The target was translation initiation factor IF-3 from Cyanophyceae, a protein that helps the bacterial ribosome begin protein synthesis. The site was a largely helical surface, edged by a strand and a loop, where hydrophobic side chains lay among charged ones.

Target sequence: MLLIDQQNTNRGLIDTREALQLAEMAGLDLVVVSENKDAPVAKILDYGKYQYQQKKRQSQSARPTLKEVKLRPNIGESDYSLRIHRATEWLSKGDSVKFQVRLRGREHQHRNRAMELLDRIVLDLGKAGKVQSFDRQALIVQMVPA

Starting antibody Fv: VH: QVQLQESGPGLVKPSETLSLTCTVSGFSISGQIWHWVRQAPGKGLEWLGVITGRGRTKYNTPFTSRLTISVDTSKNQFSLKLSSVTAADTAVYYCARLWSTDNDHWGQGTLVTVSS VL: EIVLTQSPDFQSVTPKEKVTITCRASQSVGNDLHWYQQKPDQSPKLLIKHASTLQSGIPSRFSGSGSGTDFTLTINSLEAEDAATYYCQQASLPTATFGQGTKLEIK

The predicted pose of the binder on its target:
């Protein structure tokens, strides 16, 4: 295996048993951190600290996600409030939110109610987010963090 | 049948606060968005602002420092306060539910005169 | 801020003639433009929603067209009862604005 020691020094290809001994002598752990085509890459490090750092990096990811919310124009006030609350939380964490109002059957006669719902969503989320795109014909609004 | 009715003092002194209330009947205020519009005598329509049933507001830019719109869902009412008024604020004030349904709903309007 | 400019400000019109009123937006509003009629001492009445959708109970002589920045209200055969002031309104929430109005009178 290719070994990187506790001082971050590349020790080159080394037998696994020797790498384990080096980790034990340092009072640390031997951790495989990647697979190489020719040999695995391992590091001598504190595994508890490594796991903590990996968990911290994952939780600190800046990559936004897109949350999709599908609604009917006759949504109840209790359900609406829940969706606004969740969307506020997602926007506060850096995610984007896409709302789409779906019309079925005779609901196409009430398209104006769907448009009103989207306008209401934009207003109710106006503190936490801002409109990235608003397609009234498709009944879609996408919000990004303020 | 949705009906909107403006109420409040018809006469306000300069520098004081104009205060109006819109009472909504036939429909719940909490699920909709609600507007204030005014019209000075002989002039055009002027949009003032909007409020949701959750109390979120947006105001027309010239009014952002003087205008407060509020909602009281328990009374099915929403209100307007305009501070530091002058003669230029003399107008008919309308509350309305605009374009958000098949038909608009407007109050009949109330004249507010700003005069000493 | 979106400014709506109507033309003309005033027009005196003979019954049965075609009337055209224009509204120009300072920036695109898509089709989020509405037309209102207001008679003296009355609340405004919605005629046309979303540029071209005629509202229930409005006579078919009224029509609307346009998108983006340039919009037109047409009255194909003017009736005496059409004497009123007409307003365009943009509705790109969270803001809304009205045009300055066009007054139509009957000759």
């Amino acid at each position: 295996m290719l070994l990187i020691d506790q001082q971050n020094t590349n020790r080159g290809l080394i037998d696994t048993r020797e790498a384990l001994q080096l980790a034990e002598m340092a009072g640390l752990d031997l951790v495989v951190v990647s697979e190489n085509k020719d040999a695995p890459v391992a590091k001598i490090l504190d595994y508890g600290k490594y796991q903590y750092q990996q968990k911290k990096r994952q939780s600190q990811s800046a990559r936004p996600t897109l949350k999709e919310v599908k609604l009917r124009p006759n949504i109840g006030e209790s359900d609406y409030s829940l969706r606004i609350h969740r969307a506020t939380e997602w926007l506060s964490k850096g995610d984007s939110v896409k709302f789409q109002v779906r019309l079925r059957g005779r609901e196409h006669q009430h398209r104006n109610r769907a448009m009103e719902l989207l306008d209401r969503i934009v207003l109710d989320l106006g503190k936490a987010g801002k409109v990235q795109s608003f397609d009234r014909q498709a009944l879609i609004v996408q919000m990004v963090p303020a | 049948q949705v009906q909107l009715q403006e109420s409040g003092p018809g006469l306000v002194k300069p520098s004081e606060t104009l205060s109006l209330t819109c009472t909504v009947s036939g429909f719940s205020i909490s699920g909709q968005i609600w507007h204030w519009v005014r019209q000075a005598p002989g002039k055009g329509l002027e949009w003032l602002g909007v409020i949701t049933g959750r109390g979120r507001t947006k105001y027309n830019t010239p009014f952002t420092s003087r205008l407060t719109i509020s909602v009281d869902t328990s009374k099915n009412q929403f209100s307007l306060k305009l501070s530091s008024v002058t003669a230029a604020d003399t107008a008919v004030y309308y509350c309305a539910r605009l374009w958000s349904t098949d038909n608009d709903h407007w109050g009949q309007g109330t004249l507010v005169t700003v005069s000493s | 801020e979106i400014v709506l400019t109507q033309s003309p400000d005033f027009q005196s019109v003979t019954p049965k003639e075609k009337v055209t009123i224009t509204c120009r937006a300072s920036q695109s509003v898509g089709n989020d433009l509405h037309w209102y009629q207001q008679k003296p001492d009355q609340s405004p009445k919605l005629l046309i929603k979303h540029a071209s959708t005629l509202q229930s109970g409005i006579p078919s002589r009224f029509s609307g067209s346009g998108s983006g920045t340039d919009f037109t209200l047409t009255i194909n055969s003017l009736e005496a009862e059409d004497a009123a002031t007409y307003y365009c309104q943009q509705a790109s929430l969270p803001t809304a604005t009205f045009g300055q109005g066009t007054k139509l009178e009957i000759k």

Numbering ran sequentially along each chain; antibody residues are marked VH or VL, and unmarked residues are the target's. The helix bearing E116, D119, R120, L123 and D124 formed the center of the site, flanked by helical Y80, S81 and I84, strand residue F134 and loop residue R136. Every structure and outcome here came from a computed prediction of the complex, with nothing measured at the bench. Each step was compared with the baseline, the best design up to that point.

Step 1 combined VH R56K, VH D102F and VL L93D and was computed to be strongly unfavorable. VH R56 in CDR-H2 had rested against L123, D124 and K127, VH D102 had grazed Q109 and N112, and VL L93 in CDR-L3 had lain against D119. The variant could not be placed reliably. An aspartate facing D119 might have been repelled, but that swap was not tested alone.

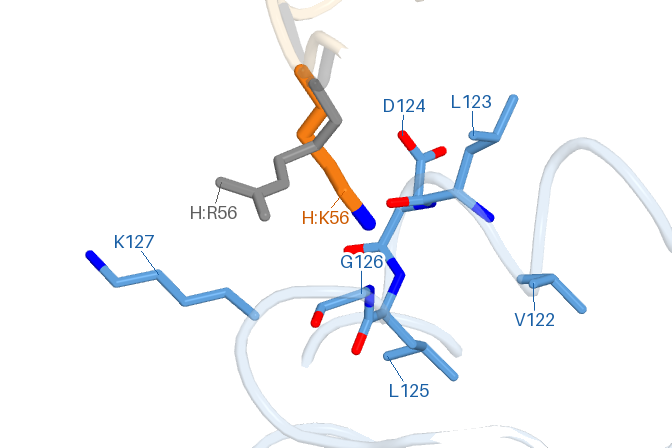
VH R56K laid onto the baseline pose near L123, D124 and K127, with the old side chain gray, the new one orange and target residues blue. Dashes in these pictures mark polar contacts in a single prediction; the text goes by what most predictions agree on, which may be fewer bonds.

Step 2, VH R97K with VH T101N in CDR-H3, was computed to be unfavorable. The lysine kept the arginine's salt bridge to E116, while the asparagine leaned on R113 where the threonine had only brushed N112. The pose also shifted, so conserving the charge pair did not preserve the original fit.

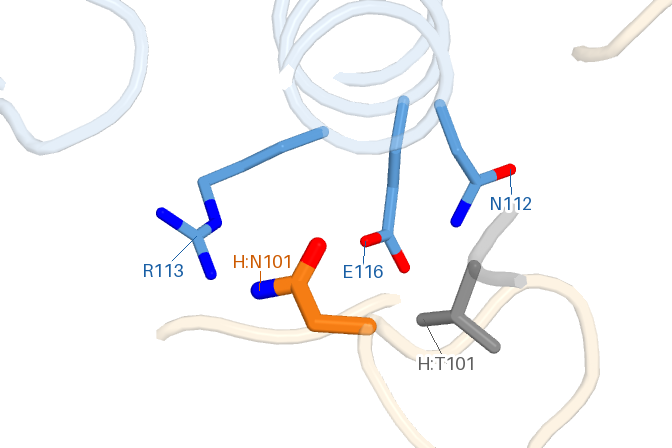
VH T101N beside N112, R113 and E116.

In step 3, VH T52I, VH R54E and VL P94R together were computed to be highly unfavorable. VH T52 had contacted L123 and hydrogen-bonded to D124, VH R54 had hydrogen-bonded to S81 and touched D124, and VL P94 had skimmed L123. No dependable pose emerged. Removing a hydroxyl and adding an acid near D124 were plausible costs.

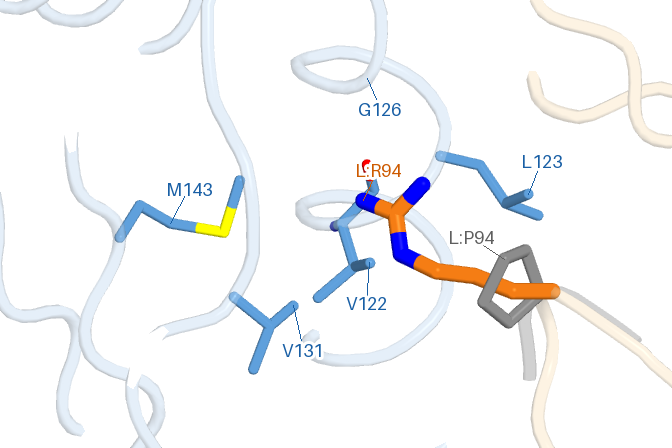
VL P94R overlaid on the baseline pose near V122, L123 and V131.

For VH Q32Y, VH K58N and VL T95P in step 4, the computed effect was unfavorable. VH Q32 had lightly touched E116 and R120, VH K58 had just reached L123, and VL T95 had lacked a steady partner. The new pose was uncertain, and these marginal contacts did not explain the loss.

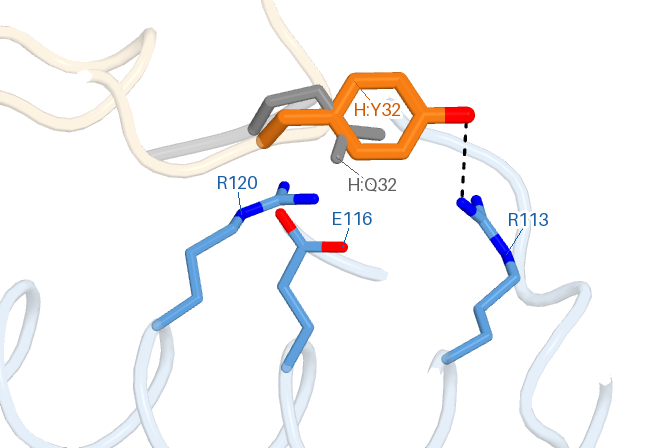
VH Q32Y with R113, E116 and R120.

Step 5 paired VH R56Y with VH T101S and was computed to be unfavorable. Of the arginine's contacts with L123, D124 and K127, the tyrosine retained only D124. The serine settled against N112 and R113, more than the threonine had managed, but that peripheral contact apparently offered too little in return.

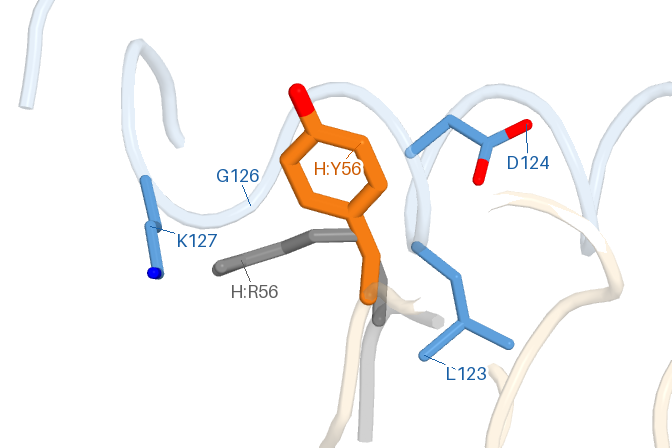
VH R56Y next to L123, D124 and K127.

VH S100G and VL L93T, the swaps of step 6, were computed to be markedly unfavorable. The original side chains had lain against E116 and D119, respectively, and the variant had no trustworthy placement. Trimming both may have withdrawn support from the central helix, and glycine may also have loosened CDR-H3.

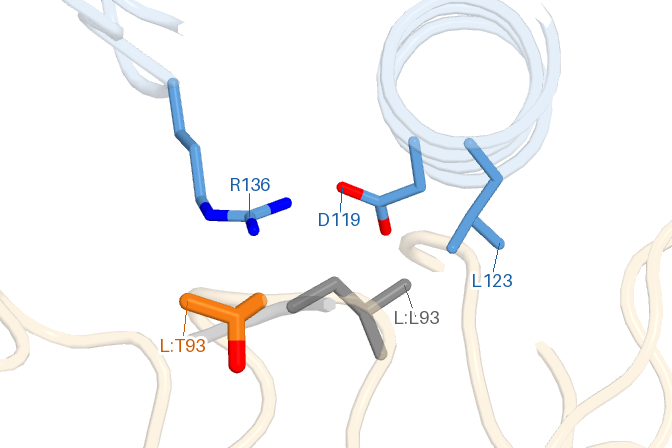
VL L93T on the baseline pose, with D119, L123 and R136.

Step 7 brought VH I33D, VH R54H and VL P94L, a set computed to be strongly unfavorable. VH I33 in CDR-H1 had nestled against D119, R120 and L123, so aspartate probably traded nonpolar packing for a negative charge beside D119. The VH R54 bond to S81 and the faint VL P94 contact with L123 were also at stake, though the new pose was too uncertain to read.

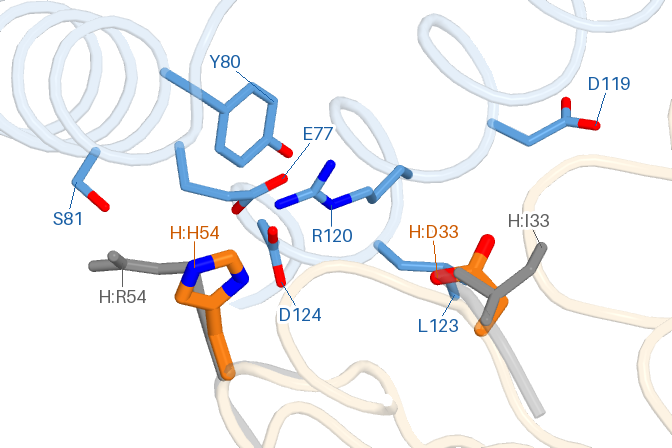
VH I33D and VH R54H laid onto the baseline pose among S81, D119, R120, L123 and D124.

With VH I33E, VH R56N and VL L93R, step 8 was computed to be very unfavorable. The replaced residues had together covered D119, R120, L123, D124 and K127, and no reliable arrangement took the place of those contacts. Glutamate at VH 33 plausibly suffered the same mismatch as aspartate.

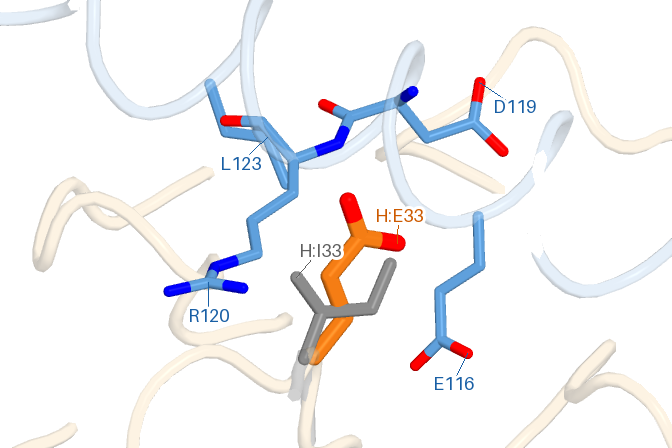
VH I33E on the baseline pose, facing E116, D119, R120 and L123.

Step 9 joined VH I33E to VH V50I and VH D102F, and the computed result was strongly unfavorable. VH V50 had shared L123 with VH I33, while VH D102 had been peripheral. Again the complex could not be modelled with confidence. Every variant with an acid at VH 33 had fared badly, which implicated that charge without isolating it. The starting design remained the baseline.

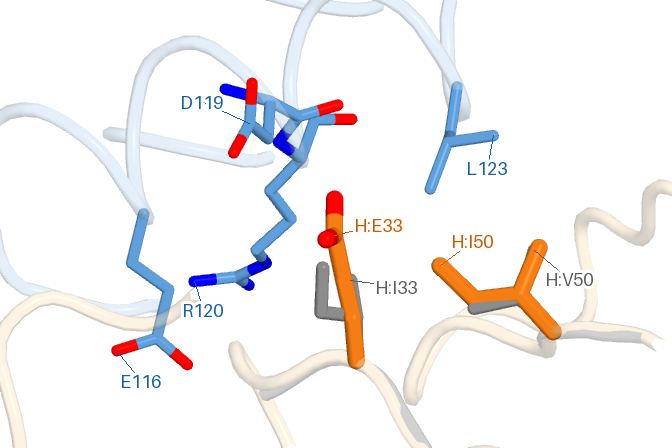
VH I33E and VH V50I overlaid on the baseline pose by E116, D119, R120 and L123.

Step 10 combined VH R56G and VL A91K and was computed to be strongly favorable. Glycine gave up the arginine's packing and only skimmed L123 and D124, while the lysine, like the alanine, hardly reached R136. Elsewhere, VH R54 gained packing against Y80 and S81, and VL L93 against F134, although the salt bridges from VH R97 to E116 and VL D32 to R136 disappeared. Less bulk at VH 56 may have let the antibody settle onto both flanks of the site. Both swaps entered the baseline.

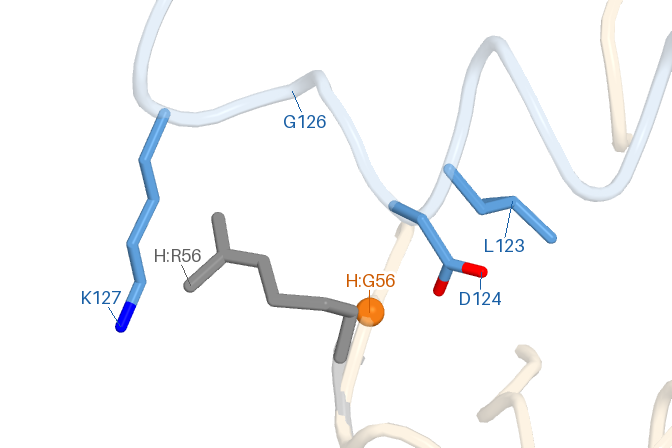
VH R56G beside L123, D124 and K127.

In step 11, VH G31Y, VH R54Y and VL S92T were computed to be highly unfavorable. VH G31 had made a backbone hydrogen bond to R120, whereas its replacement leaned on E77. VH Y54 kept the S81 bond and contact with I84 and D124 but lost Y80, and VL T92 lost a faint touch on R136. New contacts formed from VH T52 to R120, the VH G56 backbone to D124 and VL L93 to D119, but the losses apparently weighed more.

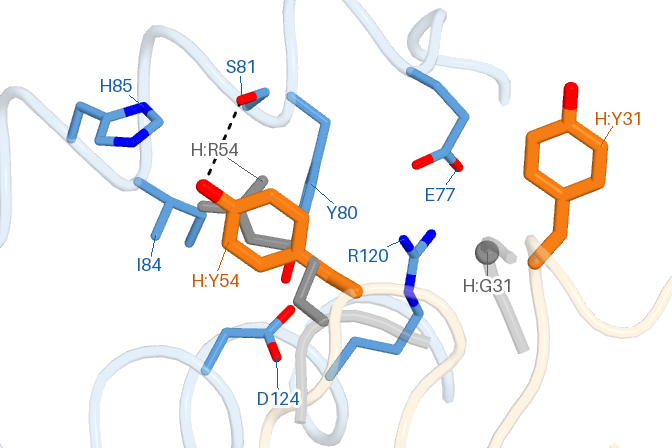
VH R54Y and VH G31Y among E77, Y80, S81, I84, R120 and D124.

VH I33M with VL S92R, step 12, was computed to be about neutral, and neither swap was kept. Methionine preserved the isoleucine's contacts with E116, D119 and R120 but not L123. The arginine met R136 more fully than the serine had, bringing like charges together. The swaps may each have been tolerated, or may have offset one another.

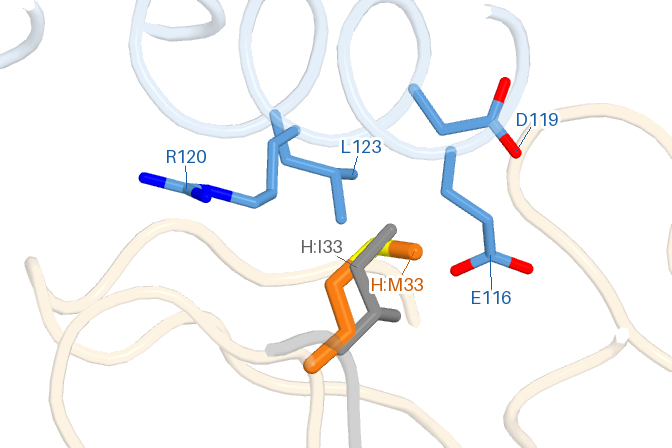
VH I33M against E116, D119, R120 and L123.

Step 13 introduced VH G56L and VL K91D, which were computed to be strongly unfavorable. The old residues had made only glancing contacts, the glycine with L123 and D124 and the lysine with R136, and the variant yielded no credible pose. Renewed bulk at VH 56 was a possible cause, inseparable here from the charge reversal.

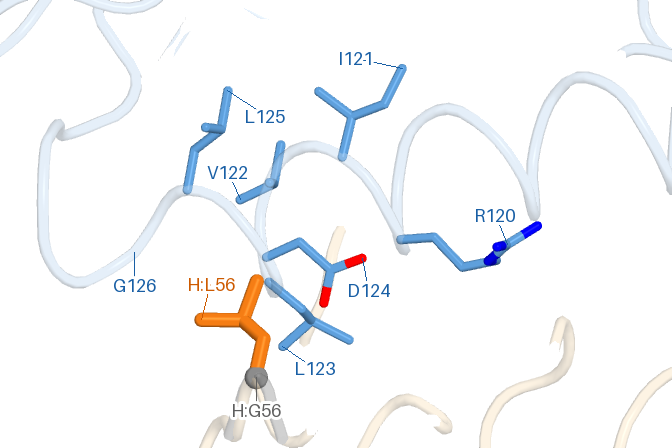
VH G56L laid onto the baseline pose near L123, D124 and G126.

For step 14, VH Q32K, VH R54L and VH K58N, the effect was computed to be favorable. Leucine kept contact with Y80 and D124 while giving up S81 and I84, suggesting that the S81 hydrogen bond was dispensable. VH 32 still only brushed E116 and R120, as VH 58 did L123. Meanwhile VH T52 reached R120, the VH G56 backbone hydrogen-bonded to D124, and VH R97 regained its E116 salt bridge. A closer fit along the central helix may have explained the gain, and all three swaps were carried forward.

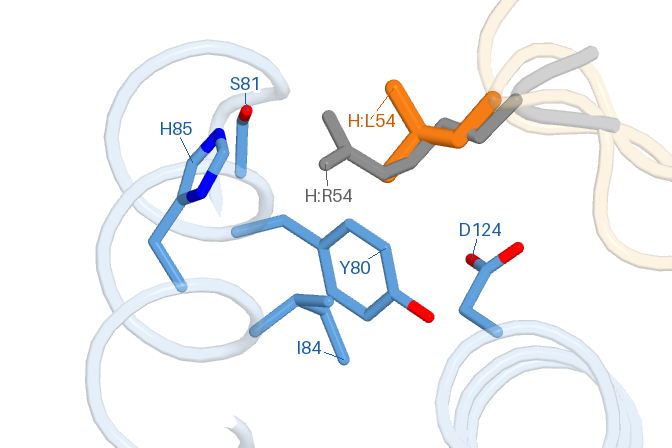
VH R54L with Y80, S81, I84 and D124.

Step 15, VH G56R plus VH N103S, was computed to be markedly unfavorable. Arginine replaced the backbone bond to D124 with packing against L123, D124 and K127, placing its positive charge near that lysine. VH T52 lost R120, although VH T101 gained a backbone bond to N112 and VL L93 reached L123. Since neither residue at VH 103 made steady contact, the arginine was the likelier cause.

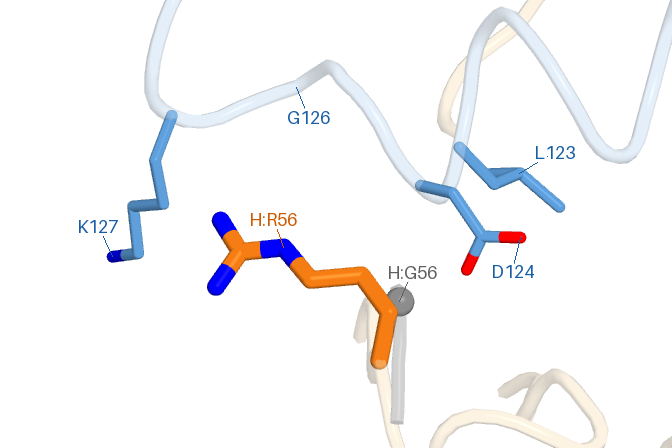
VH G56R next to L123, D124 and K127.

Step 16 made the swaps VH L54K, VH G56V and VH W99H, computed to be strongly unfavorable. Lysine kept Y80 and D124 and added I84 and an S81 hydrogen bond, while valine touched D124 without glycine's backbone bond. Histidine lay against E116 where tryptophan had grazed D119, and VH I33 lost its E116 contact. The result fitted a preference for glycine at VH 56, though the other swaps could have contributed.

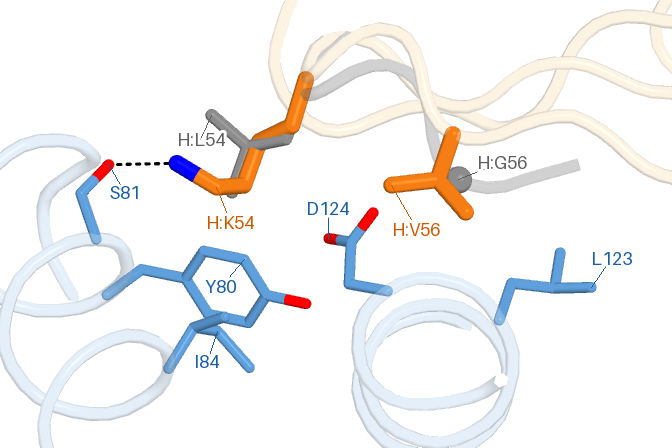
VH L54K and VH G56V among Y80, S81, I84, L123 and D124.

The best design was the baseline from step 14, carrying VH Q32K, VH R54L, VH R56G, VH K58N and VL A91K. It was computed to be far more favorable than the start, with a confidently predicted interface.

Final sequence: VH: QVQLQESGPGLVKPSETLSLTCTVSGFSISGKIWHWVRQAPGKGLEWLGVITGLGGTNYNTPFTSRLTISVDTSKNQFSLKLSSVTAADTAVYYCARLWSTDNDHWGQGTLVTVSS VL: EIVLTQSPDFQSVTPKEKVTITCRASQSVGNDLHWYQQKPDQSPKLLIKHASTLQSGIPSRFSGSGSGTDFTLTINSLEAEDAATYYCQQKSLPTATFGQGTKLEIK

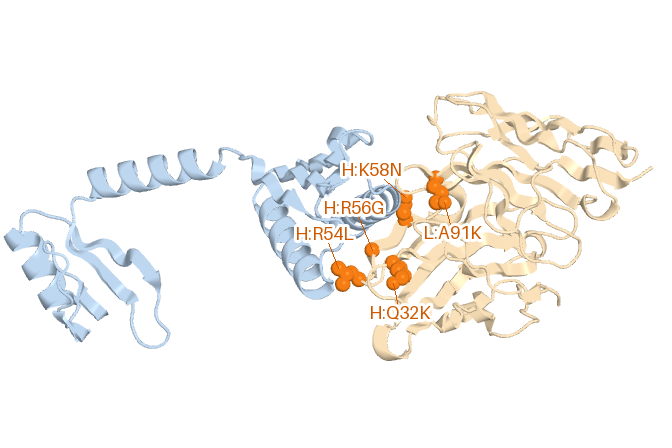
The whole final complex, with the target pale blue, the antibody pale orange and side chains that differ from the start as orange spheres.

Overall, the predictions favored a close fit along the central helix. Nonpolar VH I33, VH V50 and VL P94 gathered around L123, while leucines at VH 54 and VL 93 reached Y80 and F134 on the flanks. Polar anchors came from the VH G31 backbone to R120, from small VH T52 and the VH G56 backbone to D124, and from the VH I33 backbone and positively charged VH R97 to E116. Because swaps always came in groups, preferences at single positions remained inferences. The clearest were for glycine at VH 56 and a hydrophobic side chain at VH 33. The predictions disfavored variants with larger residues at VH 56, an acid at VH 33, tyrosine at VH 31, or a polar or charged replacement for VL L93.